# Mutations in a minibinder against a YciI family protein

The target is a YciI family protein from Mucilaginibacter.

Target sequence: MTPVSAYKEPHHVMLVFEEKETVNPQHTCINERVNYYENLKNRGKVLLSGNFWNQAHDFIIVYVSSDTELEQIIDNDPAVRNNLLELVKAMPF

Starting binder sequence: SEAERALRILKERARKNGWEVEVLERKEYERESKRRRGRIRKVIELRILMRPVSEKARRELAEVLENSPLYKYFNPRRDENLYLSVRFVQ

Predicted structure:
Amino acid sequence: MTPVSAYKEPHHVMLVFEEKETVNPQHTCINERVNYYENLKNRGKVLLSGNFWNQAHDFIIVYVSSDTELEQIIDNDPAVRNNLLELVKAMPF
Amino acid sequence: SEAERALRILKERARKNGWEVEVLERKEYERESKRRRGRIRKVIELRILMRPVSEKARRELAEVLENSPLYKYFNPRRDENLYLSVRFVQ
Repeated sequence: MTPVSAYKEPHHVMLVFEEKETVNPQHTCINERVNYYENLKNRGKVLLSGNFWNQAHDFIIVYVSSDTELEQIIDNDPAVRNNLLELVKAMPF
Repeated sequence: SEAERALRILKERARKNGWEVEVLERKEYERESKRRRGRIRKVIELRILMRPVSEKARRELAEVLENSPLYKYFNPRRDENLYLSVRFVQ
């Protein structure tokens, strides 16, 4: 049986996203995604966001207290729901 | 400021977990908001180095690089660090 989490205390996780090459929607969800993470930031759940140097990937550092909360943040991301981005790594620290 | 607070928290948390954080570049400039005509928005851009300084952090980075499409862009011998760009808009 695999442990659910190494920690039960609130912690930060870097989420790394990659664009899906096979998707070319005519309507972007950029504004919806910005509002989504702005709301999370106002609730203390986002520390910062940005991109990697010379890479097409972006990242968001979130502050969560459970795997369930982390999964909800990822699954409710408008770009994830619209199949525009894919989570490629979640790195706790 | 928001940028200074977020950076302070990142540095503290990262160090606690075996990472060292260094700001390599800081740029500050203004731009006009497209949504609010005539409003000037202050932008702060940071280029940040995250270096693993514990064995656990080094192993986590190596695992990410080996199991990620990023591997060919993050050579463990050359690119033993994460390089991040962060933008704050006020």

Every structure and outcome here reflects how a computational prediction sees the interface, and none comes from a laboratory measurement.

## Arg47 to Phe and Ile48 to Glu

The first design changes neighbours on binder strand 2: Arg47, which rests against target Trp53, and Ile48, which only grazes it. It ranks far worse than the starting design, which remains the reference. No reliable binding pose emerges, so contacts cannot explain the result or assign it to either mutation. Placing a charge at hydrophobic position 48 may disturb the binder's fold.

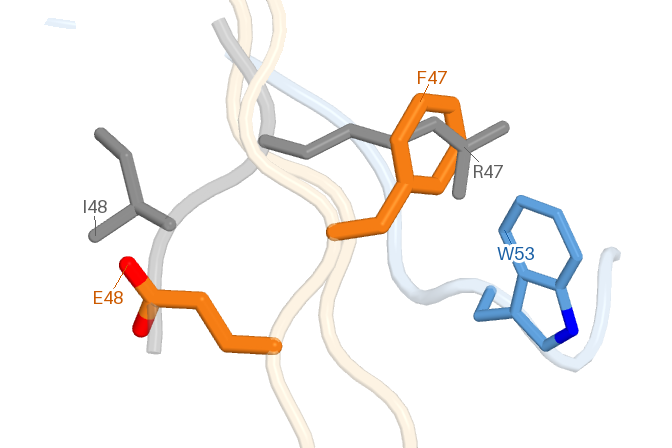
Arg47 to Phe and Ile48 to Glu beside target Trp53, with old side chains gray, new ones orange and target residues blue. Here and below, any dashes link polar atoms that lie close in one sampled model; some don't hold up in repeat predictions, and the text doesn't count them.

## Arg47 to Val

Binder Arg47, lying against target Trp53, now changes alone to Val. The mutation is predicted to be neutral and is not kept. Valine scarcely reaches the tryptophan, and binder Leu84 loses its backbone hydrogen bond to that residue. Neither the length nor the charge of arginine appears essential here.

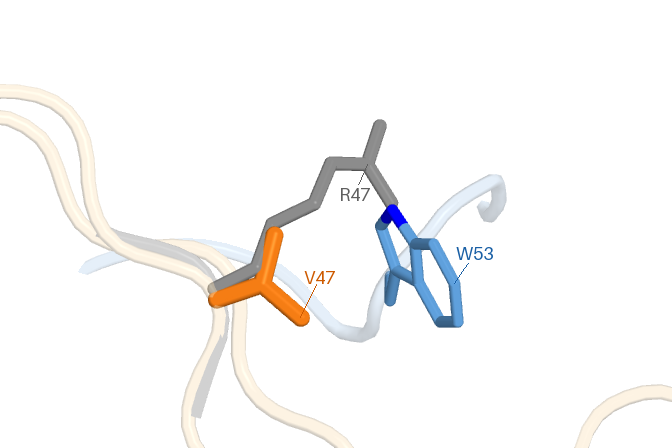
Arg47 to Val, with target Trp53.

## Ile9 to Val and Leu84 to Phe

Ile9 on binder helix 1 touches target Leu47, while Leu84 on strand 3 sits among target Met14, Phe52 and Phe59. Shortening the first and enlarging the second gives a far poorer predicted binder, and the reference stands. The design cannot be placed on the target with confidence. A rigid ring may overfill the space at position 84, although the smaller residue at position 9 could also contribute.

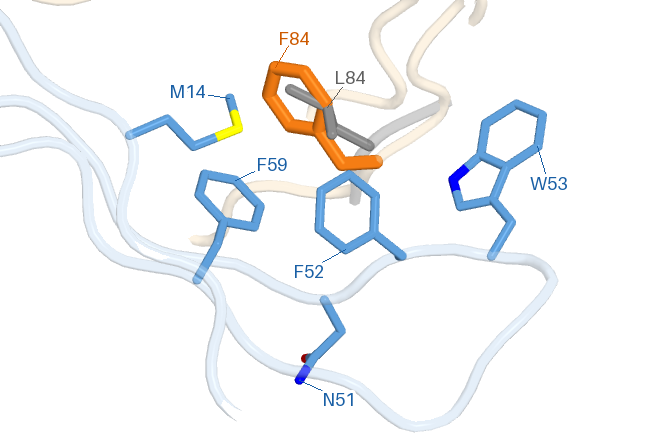
Leu84 to Phe among target Met14, Phe52, Trp53 and Phe59.

## Val64 to Leu and Tyr71 to Leu

Val64 on binder helix 2 meets target Lys89, whereas Tyr71, in the following loop, has no stable partner on the target. With leucine at both positions, predicted affinity rises, and this design becomes the reference.

Leu64 reaches target Val16 and Met91 as well as Lys89, and Leu71 settles against target Phe52 and His57. Elsewhere, binder Glu60 gains a salt bridge to target Lys89, and binder Ala14 and Asn17 make new contacts with target Phe93. The leucines probably cover more nonpolar surface, but their separate contributions are unknown.

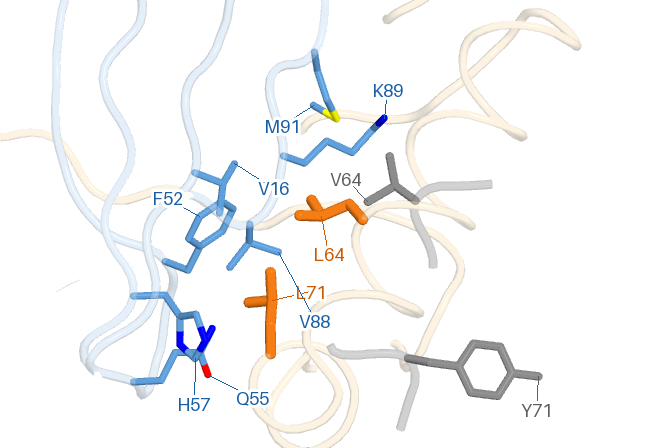
Val64 to Leu and Tyr71 to Leu, with target Val16, Phe52, His57, Lys89 and Met91.

## Leu70 to Glu

Binder loop residue Leu70, which only brushes target His57, becomes Glu. Predicted affinity is essentially unchanged, and leucine stays. The glutamate makes glancing contact with target Asn54, Ala56 and His57, which suggests a peripheral position where a charge can remain hydrated.

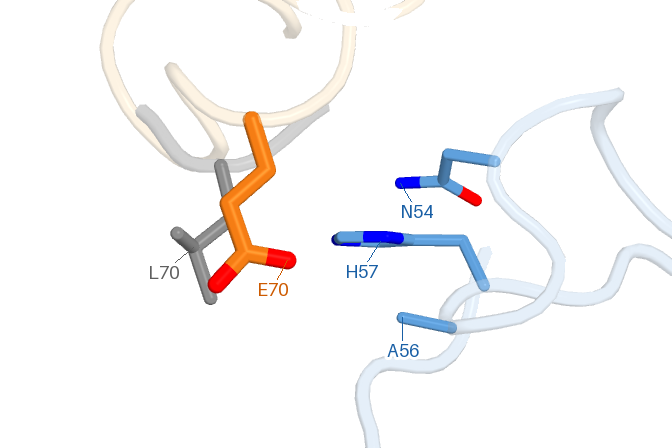
Leu70 to Glu near target Asn54, Ala56 and His57.

## Asn17 to Leu and Leu24 to Ile

Asn17 on binder helix 1 lies against target Phe93 and hydrogen bonds to its backbone. Leu24 on strand 1 touches target Trp53. Together the mutations are predicted to be strongly deleterious, and both are dropped.

Each new side chain still touches its partner, but Leu17 has no amide to supply the hydrogen bond. Binder Glu60 also loses target Lys89, and binder Asn67 loses its bond to the backbone of target Val88. These polar losses may explain the fall, though a cost from Ile24 cannot be excluded.

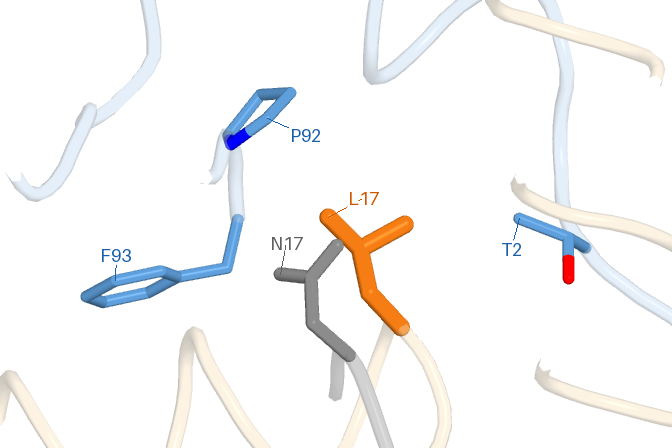
Asn17 to Leu, with target Thr2, Pro92 and Phe93.

## Leu71 to Tyr and Ser85 to Ile

Binder Leu71, seated on target Phe52 and His57, returns to Tyr. Binder Ser85, whose backbone pairs with that of target Asn51, becomes Ile. The design ranks worse than the reference and is set aside.

Ile85 preserves the pairing and adds contact with target Trp53 and Gln55, but Tyr71 again finds no lasting partner, and binder Glu60 loses its salt bridge. Uncovering the patch beneath Leu71 is a plausible cause, though the two mutations are not separated.

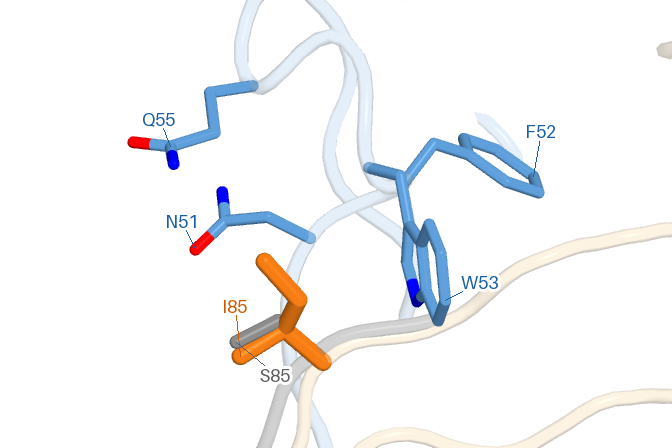
Ser85 to Ile beside target Asn51, Phe52, Trp53 and Gln55.

## Leu64 to Gln and Tyr83 to Lys

Binder Leu64 contacts target Val16, Lys89 and Met91. Tyr83 on binder strand 3 leans on target Trp53 and pairs with its backbone. Predicted affinity falls when both are replaced, so the reference holds.

Lys83 retains both kinds of contact. Gln64 gains a backbone hydrogen bond with target Lys89 but leaves Val16, and binder Glu60 loses its salt bridge. A polar amide probably suits this nonpolar patch less well than leucine, although removing the ring at position 83 may also matter.

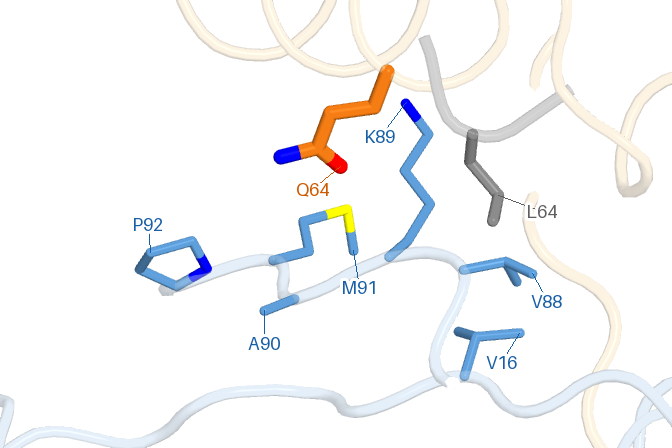
Leu64 to Gln, with target Val16, Lys89 and Met91.

## Phe74 to Pro

Phe74, in the binder loop leading toward strand 3, only skims target Trp53 and Asn54. With proline there, the design is a better predicted binder and becomes the reference.

Pro74 rests directly on target Trp53. Binder Asn17 gains contact with target Pro92 and binder Glu60 with target Met91, while binder Asn67 and Ser68 give up hydrogen bonds. Because proline restricts backbone rotation, it may hold the loop in a shape that fits the target.

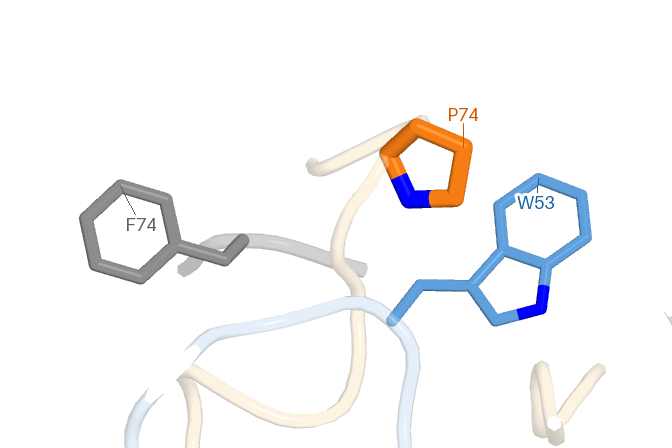
Phe74 to Pro beside target Trp53, with the old binder laid onto the new pose.

## Glu60 to Gln and Leu71 to His

Glu60 on binder helix 2 forms a salt bridge with target Lys89 and touches Met91, while binder Leu71 covers target Phe52 and His57. The double mutant ranks far worse and is discarded.

Gln60 trades the salt bridge for a hydrogen bond to the backbone of target Pro92, and His71 makes no persistent contact. Binder Arg13 also loses its interactions with target His12 and Phe93. Lost charge pairing and lost hydrophobic cover could both contribute.

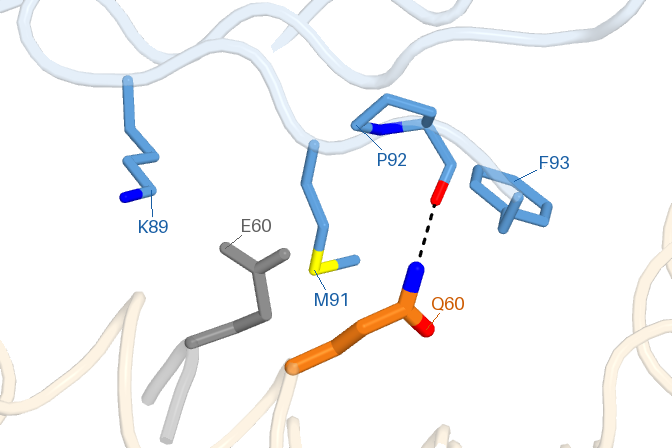
Glu60 to Gln, with target Lys89, Met91, Pro92 and Phe93.

## Glu63 to Gln and Leu70 to Val

Glu63 on binder helix 2 also forms a salt bridge with target Lys89, and binder Leu70 has a backbone hydrogen bond to target Asn54. This pair of mutations is predicted to be deleterious and is not retained. Val70 keeps the backbone bond, whereas Gln63 offers the lysine only an uncharged hydrogen bond partner. The missing charge is the likelier cause, since position 70 has tolerated Glu, but valine's branching could also strain the loop.

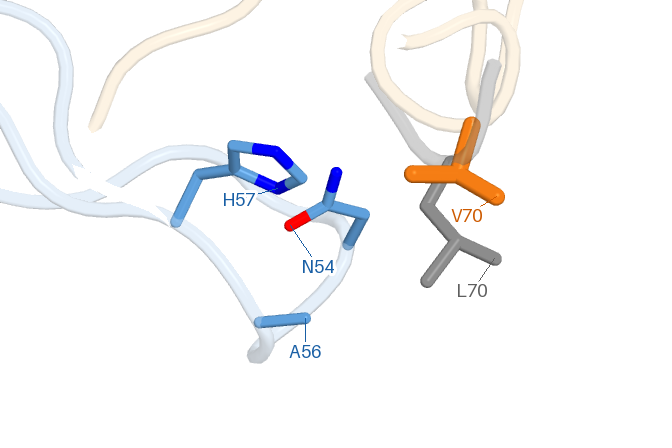
Leu70 to Val near target Asn54, Ala56 and His57.

## Ile48 to Lys

Binder Ile48, in marginal contact with target Trp53, changes alone to Lys. Predicted affinity falls sharply, and isoleucine stays. No dependable pose is obtained, as with the earlier design containing Glu48. Since either charge accompanies the same result at a position with so little target contact, Ile48 probably supports the binder's own hydrophobic core.

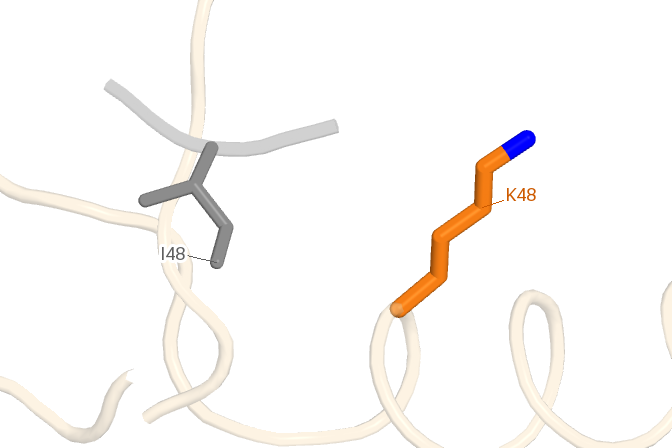
Ile48 to Lys, with the variant laid onto the earlier design's pose and no target residue near enough to draw.

## Leu64 to Glu

Binder Leu64, here lying against target Val16 and Lys89, becomes Glu. The result is a far poorer predicted binder, and the reference is unchanged.

Glu64 forms a salt bridge with target Lys89 and touches Met91, but it abandons Val16. The pose shifts, and binder Arg13 loses its bonds to target His12 and Phe93. A nearby opposite charge apparently does not repay the cost of stripping water from a carboxylate in a largely nonpolar site.

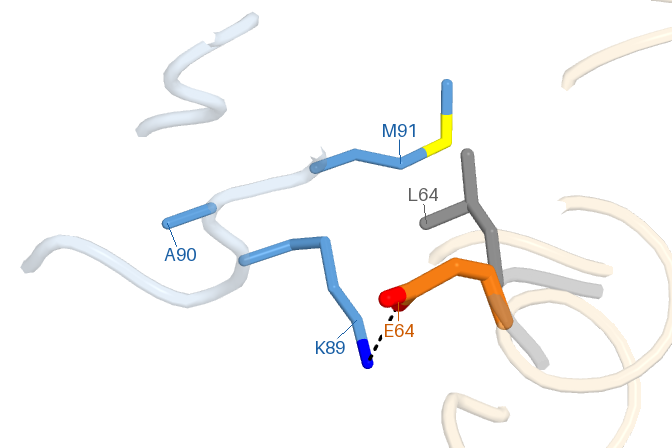
Leu64 to Glu beside target Lys89, Ala90 and Met91, with the old binder laid onto the new pose.

## Leu10 to Phe and Arg47 to Lys

Leu10 on binder helix 1 touches target Leu48 and Phe93, and binder Arg47 lies along target Trp53. The two mutations together are predicted to be beneficial, and both enter the reference.

Phe10 keeps leucine's partners and extends to target Ile61, while Lys47 touches the tryptophan as arginine does. Binder Arg13 and Arg87 lose hydrogen bonds to target His12 and Asn51, respectively. Fuller packing by the ring may outweigh those losses, though this design alone cannot apportion the gain.

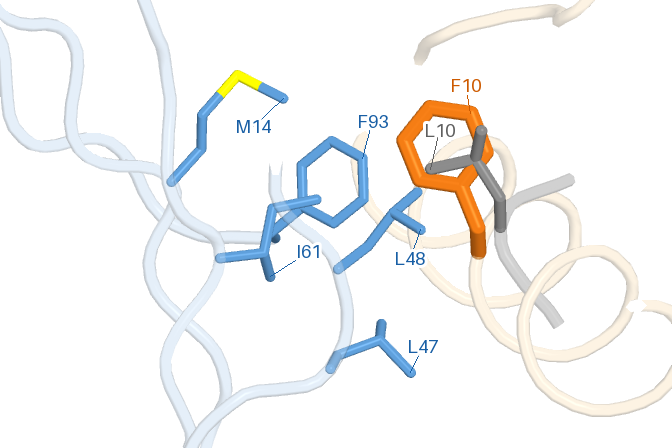
Leu10 to Phe among target Met14, Leu47, Leu48, Ile61 and Phe93.

## Phe10 to Leu

Binder Phe10, in contact with target Leu48, Ile61 and Phe93, reverts to Leu while Lys47 remains. The design ranks worse, so phenylalanine is kept. Leucine falls short of target Ile61, and binder Phe88 loses contact with target Leu48. This reversion isolates a benefit from Phe10, most likely because the ring fills the hydrophobic site more completely.

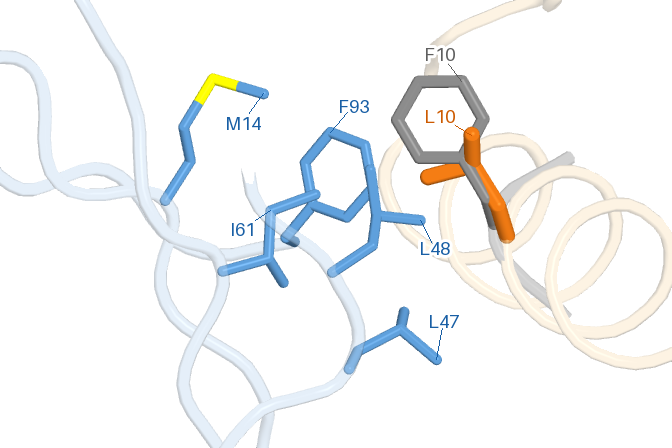
Phe10 to Leu, with target Leu48, Ile61 and Phe93.

## Arg13 to Glu and Leu64 to Tyr

Arg13 on binder helix 1 rests on target His12 and Phe93 and hydrogen bonds to the latter's backbone. Binder Leu64 touches target Val16 and Lys89. Replacing both makes predicted affinity fall steeply, and neither mutation is carried forward.

Glu13 keeps the packing but cannot donate the hydrogen bond, and binder Asn17 loses its own bond to target Phe93. That residue ends the target chain, so its carboxylate may repel glutamate. Tyr64 retains leucine's contacts and adds target Phe52. The charge reversal seems the likelier cause, although tyrosine's bulk may share in it.

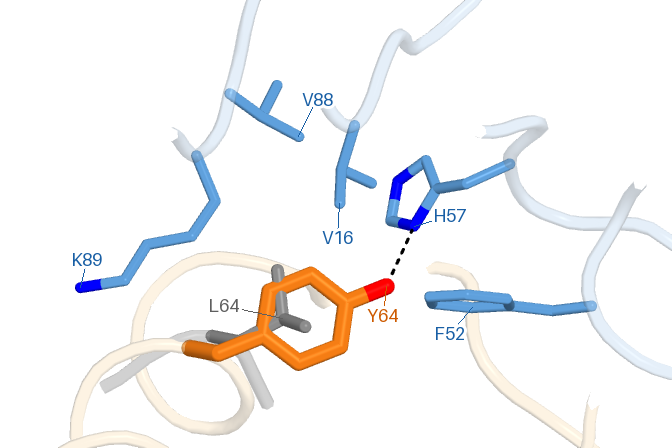
Leu64 to Tyr, with target Val16, Phe52, His57 and Lys89.

## Leu70 to Glu in the current reference

Binder Leu70, now linked to target Asn54 by a backbone hydrogen bond, again becomes Glu. The design ranks about level with the reference, which is retained. The backbone bond survives, and the new carboxylate lies near the like charge of target Glu18 without evident penalty, perhaps because water screens the repulsion.

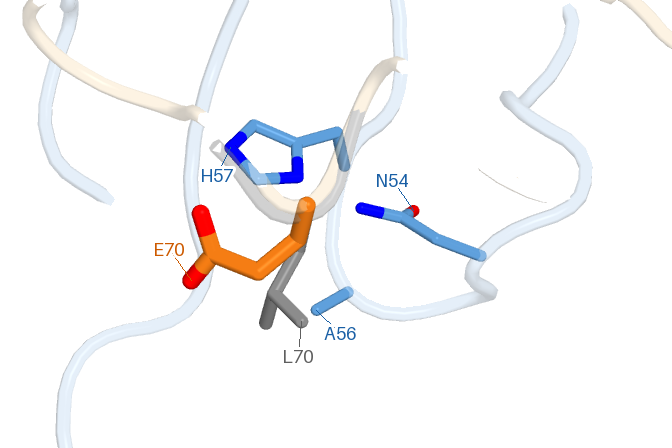
Leu70 to Glu beside target Asn54, Ala56 and His57.

## Leu24 to Phe

On binder strand 1, Leu24 touches target Trp53. Its mutation to Phe is predicted to be neutral and is not adopted. The ring meets the same tryptophan and finds no further partner, while binder Ser68 loses contact with target His57. Extra bulk seems to add little where it reaches no new target residue.

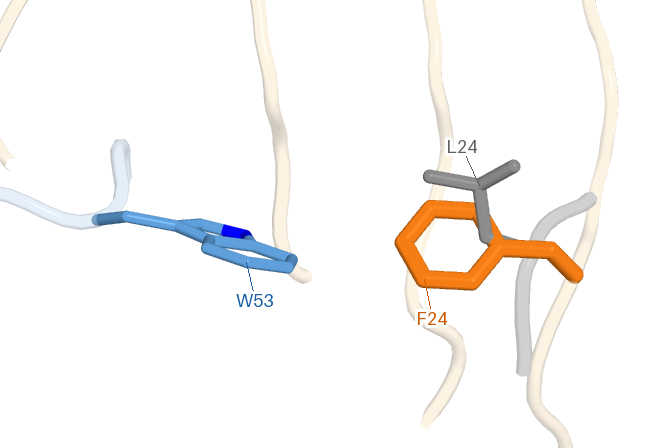
Leu24 to Phe, with target Trp53.

## Ser68 to Thr and Leu84 to Ile

Binder loop residue Ser68 hydrogen bonds to target Glu18 and touches His57, while binder Leu84 sits on target Phe52 and Phe59. Predicted affinity holds roughly steady with both mutations, and the reference stays.

Thr68 keeps the histidine contact but loses the hydrogen bond. Ile84 preserves leucine's packing and its backbone bond to target Trp53, though binder Glu60, Leu64 and Val86 lose some packing. Position 84 appears to accept an aliphatic isomer, which fits the earlier suspicion that Phe is too large.

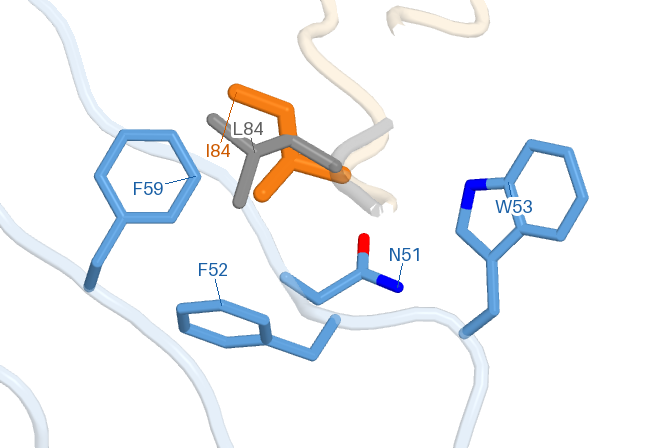
Leu84 to Ile among target Asn51, Phe52, Trp53 and Phe59.

## The final design

The best design carries Leu10 to Phe, Arg47 to Lys, Val64 to Leu, Tyr71 to Leu and Phe74 to Pro. It ranks far better than the starting design, and its interface is predicted with confidence.

Final binder sequence: SEAERALRIFKERARKNGWEVEVLERKEYERESKRRRGRIRKVIELKILMRPVSEKARRELAELLENSPLLKYPNPRRDENLYLSVRFVQ

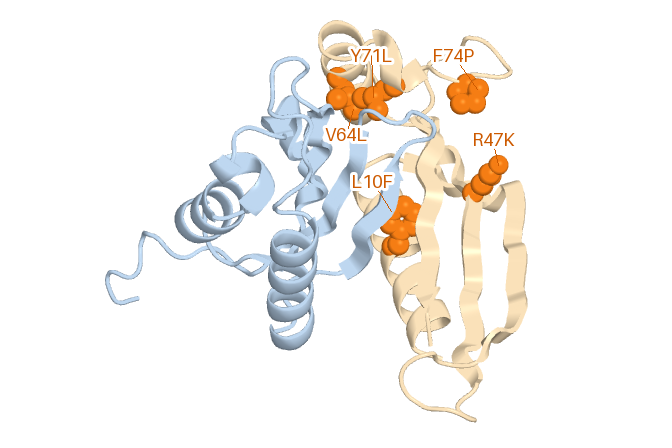
The whole final complex, with the target pale blue, the binder pale orange and side chains that differ from the start as orange spheres.

## What this target wants from a binder

The predictions favor a binder that pairs backbone to backbone with target Asn51 and Trp53, here through binder positions 85 and 83, and covers the adjoining hydrophobic surface with side chains of matching size. Phe at binder position 10 reaches target Ile61. Leu at 64 suits target Val16 and Lys89, Leu at 71 suits target Phe52 and His57, and Leu or Ile at 84 fits target Phe52 and Phe59. Pro at 74 is favored beside target Trp53, while binder positions 24, 47 and 70 allow some variety.

Around this surface, the favored designs keep acidic residues at binder positions 60 and 63 facing target Lys89, and hydrogen bond donors at 13 and 17 facing the backbone of target Phe93. Support for these preferences comes from paired mutations and is therefore less direct.

The predictions argue most clearly against Lys at binder position 48, which probably needs to stay hydrophobic for the fold, and Glu at 64, even though it forms a salt bridge. More tentatively, they disfavor Gln or Tyr at 64, Tyr or His at 71, an acid at 13 or 48, and an aromatic ring at 84.